A minibinder against a rhodanese domain from Cytophagales

The starting design is a 63-residue minibinder that lays two helices across a rhodanese domain-containing protein from Cytophagales. All structures and binding changes described here are computed predictions, not measurements.

Target: MSVDATTFDQELKKNRHKGRIILDVRTSREVARGKIPGATVIDYYKRGFKQKLAQLDKNRPIFIYCAAGVRSLWAMRKMKKMGFRYVFNLKYGFEDWRKKNYPFTKPKQ

Starting design: SSERDEDDLEELEMELAMLLEEFMLELIQSGNGEELAEYAYERIERFAEEIELEEEELEEEEQ

Backbone model:
């Protein structure tokens, strides 16, 4: 389901000990400017994207995001067809997350 | 061939995702774009649902 940053943050905390996967589907250039702490990166535009998603444990809660919410929305729909049981999509992506001052990693200075 | 058709669709999806992501990003970054971003996002969601429904109908007809 697609949720706002407030709900995404709340659900992350609720699932802290349930083997959740935080999935960033942005490019390496985008990720270099910061990501949600603990995020695993699988670039939406790279070859083998769907195959890499299919290798994930479908019973683990998935918290997927991209820059503005489009790539991750489409990826979430594919994951549901693959049999993923719990998928949360960050509506409006990392841009909204950052603007609302939720935590993210920054490049080392 | 069917492999070529699948590659073409996947390529089109990637191109469309790029355009829509850039559009959404511009709306989110603007100081007064929140309501328009919500409207645009809902339209993108409905579009994805319509494609999925059409795919399911085609699959049923092939059965």
């Amino acid at each position: 389901m697609s949720v706002d940053a407030t709900t995404f943050d709340q659900e992350l905390k609720k699932n802290r000990h349930k083997g959740r996967i935080i999935l960033d589907v942005r490019t390496s250039r985008e990720v270099a400017r910061g990501k949600i702490p603990g995020a695993t990166v699988i670039d939406y535009y790279k070859r083998g994207f769907k195959q890499k998603l299919a290798q994930l444990d479908k019973n683990r809660p998935i918290f997927i995001y991209c820059a503005a919410g489009v790539r991750s929305l489409w990826a979430m729909r594919k994951m549901k067809k693959m049999g993923f049981r719990y998928v949360f999509n960050l509506k409006y992506g990392f841009e909204d997350w950052r603007k609302k001052n939720y935590p993210f990693t920054k490049p080392k200075q | 061939s069917s492999e070529r058709d699948e590659d073409d669709l996947e390529e089109l999806e990637m191109e469309l995702a790029m355009l829509l992501e850039e559009f959404m990003l511009e709306l989110i970054q603007s100081g007064n774009g929140e309501e328009l971003a919500e409207y645009a996002y809902e339209r993108i969601e409905r579009f994805a649902e319509e494609i999925e429904l059409e795919e399911e109908e085609l699959e049923e007809e092939e059965q």

On the binder's first helix, Met14 and Met18 rest against target Tyr45, while Leu16, Ala17 and Leu20 gather around target Trp74. Binder Glu21 meets the target segment from Ala67 to Arg71. On the second helix, Tyr41 lies against target Lys91 and Tyr92, and glutamates further along face target Arg77 and Lys81. Each step makes one or more swaps in the best binder so far, the incumbent.

With Glu21→Met, predicted engagement with the target fades sharply. The glutamate hydrogen-bonds to the target backbone from Ala67 through Arg71, where a loop runs into a helix, and forms a salt bridge with Arg71. Backbone amides at such a junction make a natural cradle for an anion. Methionine has similar reach but no charge, which probably explains why the variant cannot be docked with confidence.

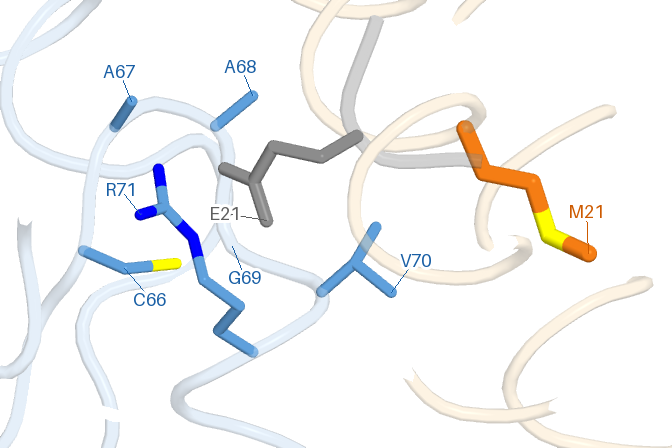
Glu21→Met laid onto the earlier pose beside target Cys66 to Arg71, with the old side chain gray, the new one orange and target residues blue. The close-ups each come from a single predicted structure, whose polar contacts are dashed; the description keeps to bonds found in a majority of the models.

Carrying Leu20→Ile, Ile28→Phe and Glu49→Asp, the design is predicted to be a weaker binder than the incumbent. Ile20 keeps target Val70 but loses Trp74, and the shorter Asp49 no longer reaches target Arg77, which also loses its salt bridge to binder Glu52. Phe28 packs much as isoleucine does, without the backbone hydrogen bond to target Lys99. Any of the swaps could be responsible.

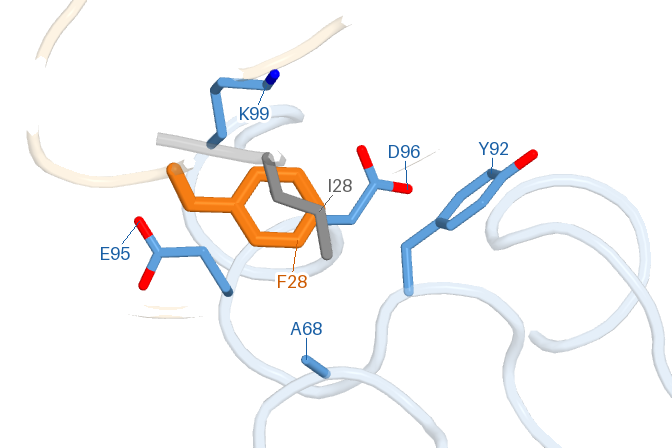
Ile28→Phe among target Ala68, Tyr92, Glu95 and Lys99.

It seems from the modelling that the variant with Leu25→Arg, Tyr41→Val and Glu49→Arg binds about as strongly as the incumbent, which stays. Val41 gives up the tyrosine's hydrogen bonds to target Ser2 and Asn89, and Arg49 only grazes target Arg77. Meanwhile Arg25 forms salt bridges with target Glu30 and Glu95, though it sits near the like-charged Arg71. Gains may be offsetting losses, or these contacts may matter little.

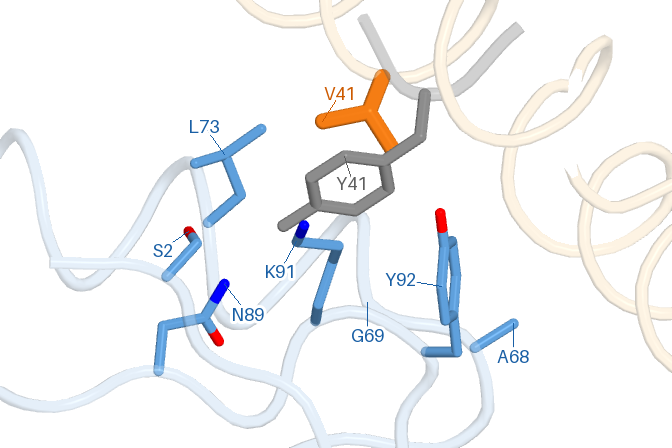
Tyr41→Val with target Ser2, Leu73, Asn89, Lys91 and Tyr92.

With Leu25→Glu, computed binding stays put, and the swap is not kept. Leucine packs against target Ala68 and Glu95; glutamate touches Ala67 and Ala68 and brings its charge close to target Glu30 and Glu95. That this carries no evident cost suggests a forgiving position.

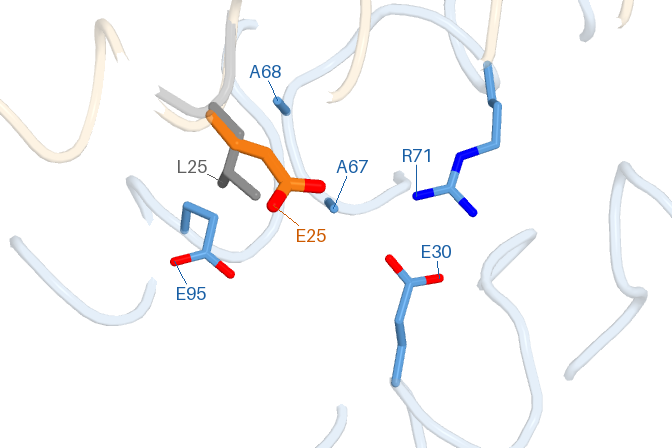
Leu25→Glu near target Glu30, Ala67, Ala68 and Glu95.

Binding after Leu20→Ile and Ala48→Glu is predicted to be reduced. The contacts do not explain it: Ile20 holds both target Val70 and Trp74 this time, and Glu48 adds a hydrogen bond to target Trp74 and a salt bridge to Arg77, both of which alanine only brushes. Possibly the β-branched isoleucine suits the helix less well, or glutamate crowds this spot.

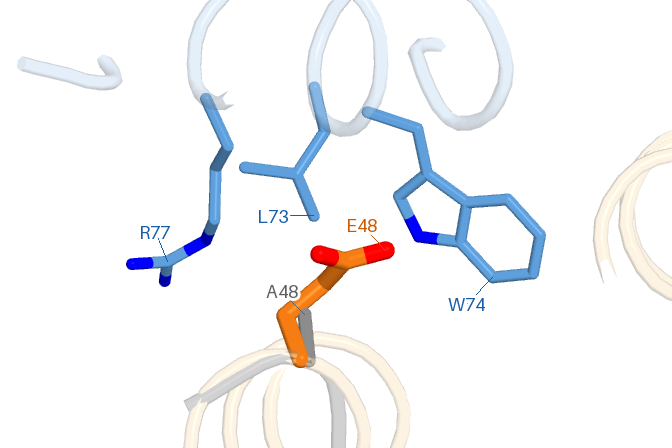
Ala48→Glu against target Leu73, Trp74 and Arg77.

With Glu21→Trp and Ala48→Asp, modelled engagement falls steeply. No reliable pose emerges, so there are no new contacts to read. A bulky indole cannot replace a carboxylate against the target backbone, and the earlier methionine result makes the loss of binder Glu21 the likely cause, although Asp48 may contribute.

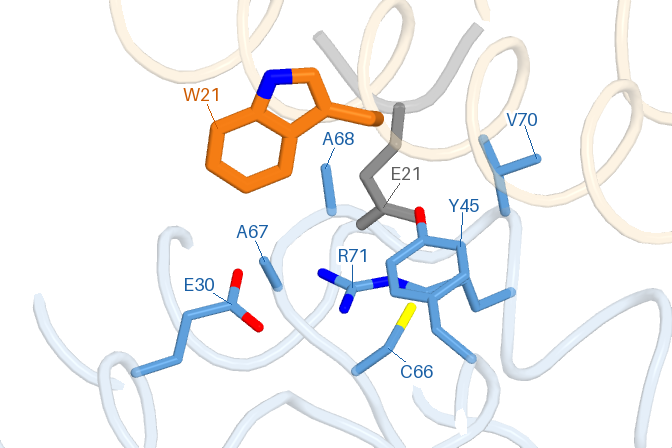
Glu21→Trp laid onto the earlier pose, with target Tyr45, Ala67, Ala68, Val70 and Arg71.

Carrying Glu52→Asp, the design is expected to be a stronger binder, and it becomes the incumbent. Glutamate forms a salt bridge with target Arg77 and merely leans on Lys81, whereas aspartate pairs with both. The charge is the same, so the gain plausibly comes from the shorter side chain placing it better. Elsewhere, target Trp74 trades its contact with binder Leu20 for one with Ile44, and binder Glu45 gains a hydrogen bond to target Ser2.

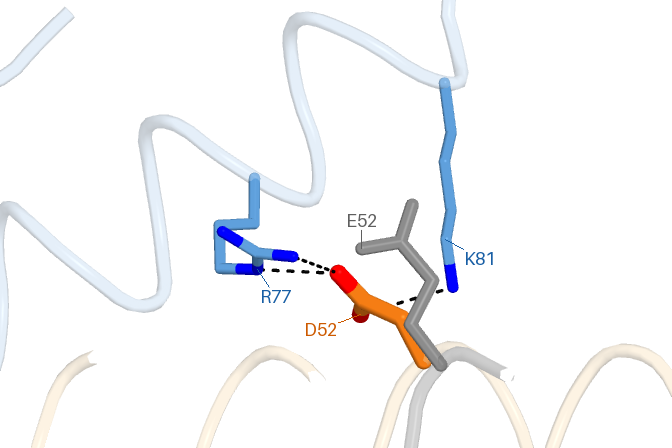
Glu52→Asp with target Arg77 and Lys81.

The variant with Glu45→Tyr and Asp52→Ser appears, in the prediction, to bind less strongly than the new incumbent. Serine loses the salt bridges to target Arg77 and Lys81. Tyr45 still lies on target Leu73 but drops the hydrogen bond to Ser2. Removing an acid from a basic patch is the natural suspect, though this step does not separate the swaps.

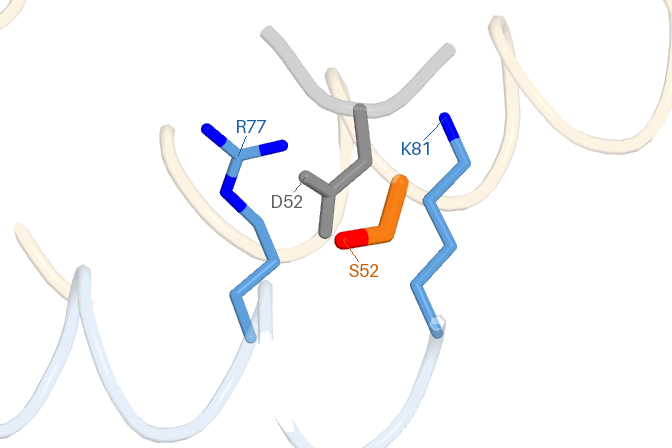
Asp52→Ser with target Arg77 and Lys81.

With Asp7→Ala, Ala40→Asn and Ala48→Gly, computed binding goes up, and all three swaps are carried forward. Positions 7 and 40 make no lasting contact with the target before or after. Ala48, which in the incumbent rests on target Arg77, becomes a glycine that just skims Trp74. Binder Leu16 and Leu20 now settle onto that tryptophan and Ala37 onto target Tyr92, while hydrogen bonds to target Gly69 and Ser2 are lost. Less bulk at 48 may let the helices seat better, which would fit the poorer results with acids there, but that position is never changed alone.

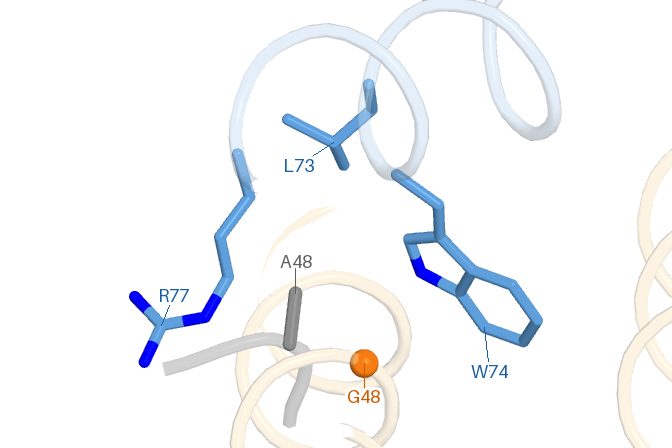
Ala48→Gly beside target Leu73, Trp74 and Arg77.

Predicted binding after Glu13→Ile, Met18→Gly and Glu21→Tyr is greatly reduced, and the binder's placement becomes uncertain. The swaps remove the side chains that pair with target Lys78, pack against Tyr45 and grip the backbone from Ala67 to Arg71. As before, losing binder Glu21 is probably enough to account for it.

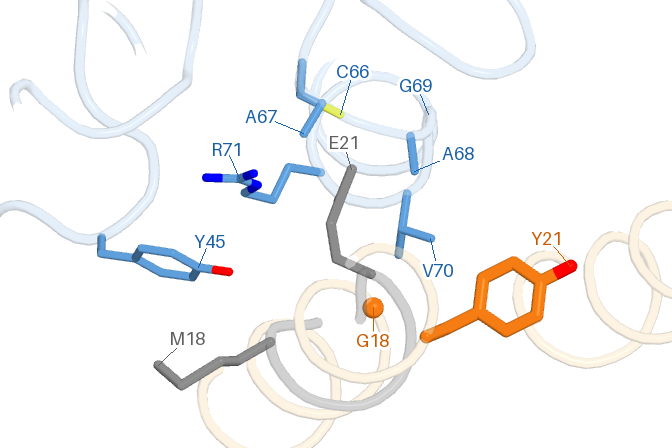
Glu21→Tyr and Met18→Gly laid onto the earlier pose, with target Tyr45 and Cys66 to Arg71.

With Leu16→Gln and Glu55→Asp, engagement is expected to weaken. In the incumbent, Glu55 forms salt bridges with target Lys50 and Lys78, and aspartate holds neither. Gln16 still touches target Trp74, but offers the ring a more polar partner. Either could matter, and the shortening that helps at binder position 52 appears to leave the charge out of reach at 55.

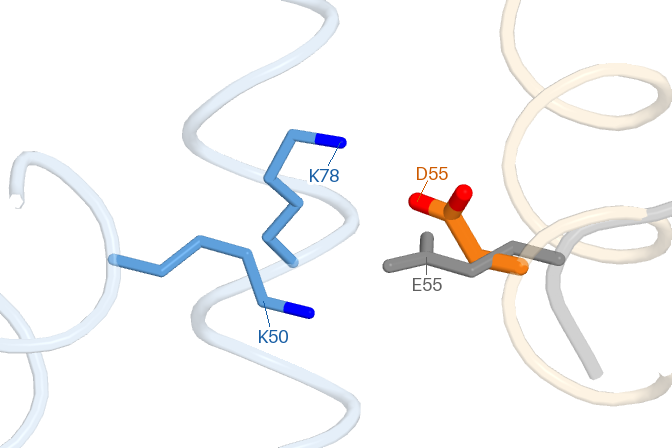
Glu55→Asp with target Lys50 and Lys78.

Carrying Met14→Leu and Phe47→Ile, the design is modelled as a stronger binder and takes over as incumbent. Leu14 covers target Tyr44 as well as Tyr45, where methionine meets only the latter, and binder Glu13 gains a hydrogen bond to Tyr44. Ile47 packs against target Trp74 as phenylalanine does. The visible gains suggest a better fit at the tyrosines, but the credit belongs to the swaps jointly.

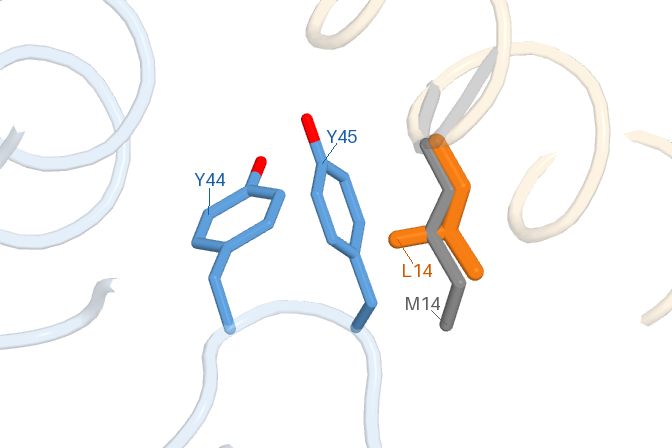
Met14→Leu against target Tyr44 and Tyr45.

The Met18→Gly variant seems, by prediction, to bind about as strongly as the incumbent, so methionine stays. Glycine gives up nearly all contact with target Tyr45, and the hydrogen bond from binder Glu13 to target Tyr44 goes too. Neither looks essential, which also argues against Gly18 as the cause of the earlier collapse.

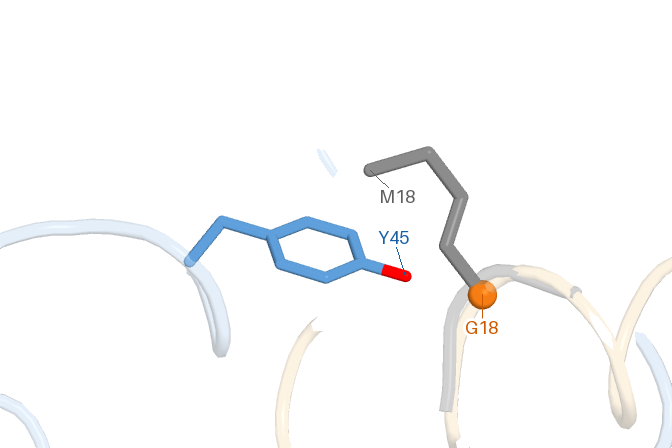
Met18→Gly beside target Tyr45.

With Gln29→Asn, computed binding holds level and the incumbent stands. Both amides lie against target Glu95, and asparagine adds a hydrogen bond to it. Such a bond near the edge of an interface competes with water, which may be why it earns nothing.

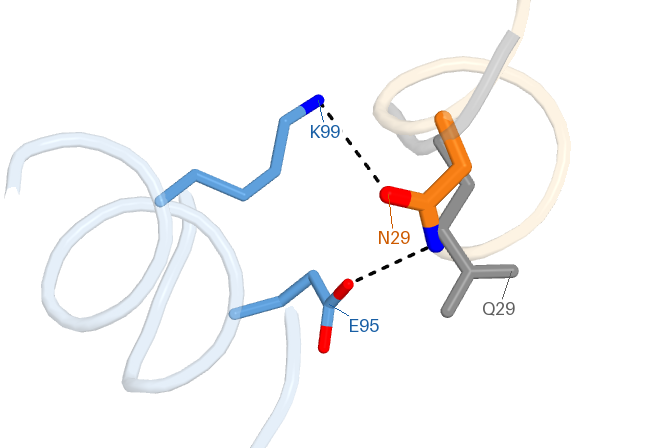
Gln29→Asn near target Glu95 and Lys99.

Binding after Ile47→Val, Asp52→Pro and Glu56→Asp is predicted to drop. Val47 keeps target Trp74, but Pro52 loses the salt bridges that aspartate now makes with target Arg77 and Lys78, and Asp56 loses the one to Lys81. Arg77 also parts from the side chain of binder Glu49 and turns to the binder's backbone. Lost charge pairing is a likely cause, and proline may distort the helix as well.

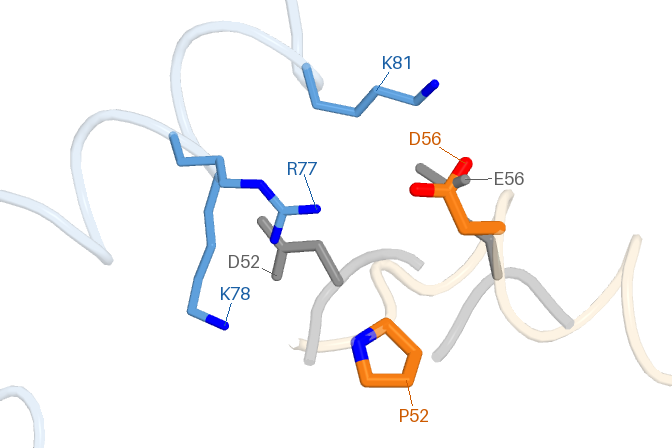
Asp52→Pro and Glu56→Asp with target Arg77, Lys78 and Lys81.

With Leu25→Ala and Glu57→Ala, modelled engagement remains steady, and neither swap is adopted. Ala25 retains only a trace of leucine's contact with target Ala68 and Glu95, and position 57 has no stable target partner in either form. Again, the side chain at binder position 25 appears to matter little.

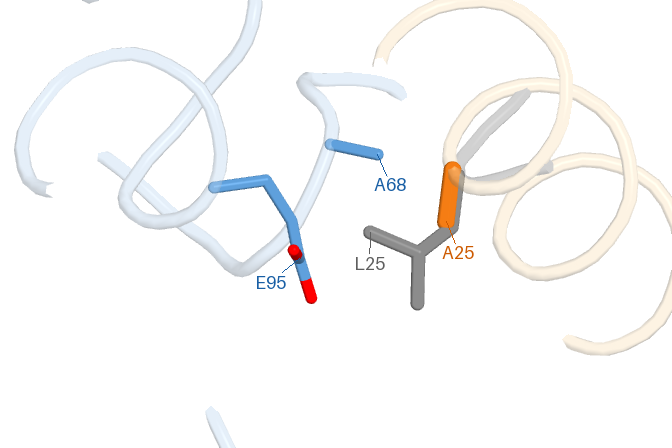
Leu25→Ala with target Ala68 and Glu95.

Carrying Gln29→Asn and Glu50→Ser, the design is predicted to bind much like the incumbent, which is retained. Asn29 again hydrogen-bonds to target Glu95, while binder Ile28 slips off that residue. Neither glutamate nor serine at 50 has a settled contact with the target, so this acid is probably dispensable.

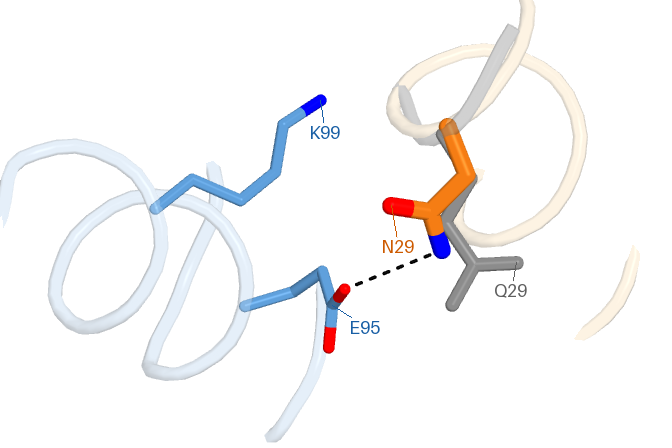
Gln29→Asn with target Glu95 and Lys99.

The best design overall carries Asp7→Ala, Met14→Leu, Ala40→Asn, Phe47→Ile, Ala48→Gly and Glu52→Asp. Its interface is modelled with confidence, and its predicted binding is far better than that of the starting design.

Final design: SSERDEADLEELELELAMLLEEFMLELIQSGNGEELAEYNYERIERIGEEIDLEEEELEEEEQ

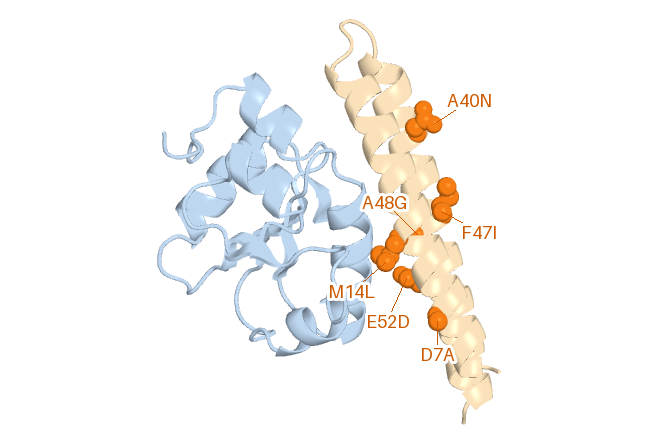
The final complex, with the target pale blue, the binder pale orange and the side chains that differ from the start as orange spheres.

What the predictions favor above all is a glutamate at binder position 21, set against the target backbone from Ala67 to Arg71. Every variant with methionine or an aromatic there loses its defined pose. Around it, the favored design has nonpolar side chains: Leu14 on target Tyr44 and Tyr45; Leu16, Leu20, Ile44 and Ile47 around target Trp74; and Met24 and Ile28 on target Tyr92. Position 48 seems best kept small. Where these supporting positions are varied, it is only in combination, so their preferences are less certain.

The predictions also favor acids of suitable length facing the target's basic patch of Lys50, Arg77, Lys78 and Lys81: aspartate at binder position 52 and, more tentatively, glutamate at 55 and 56. They argue against serine or proline at 52, isoleucine at 20, glutamine at 16 and acids at 48, although each comes with other swaps. Binder positions 18, 25 and 29 tolerate the changes tried, and an extra polar contact to target Glu95 brings no predicted gain in binding.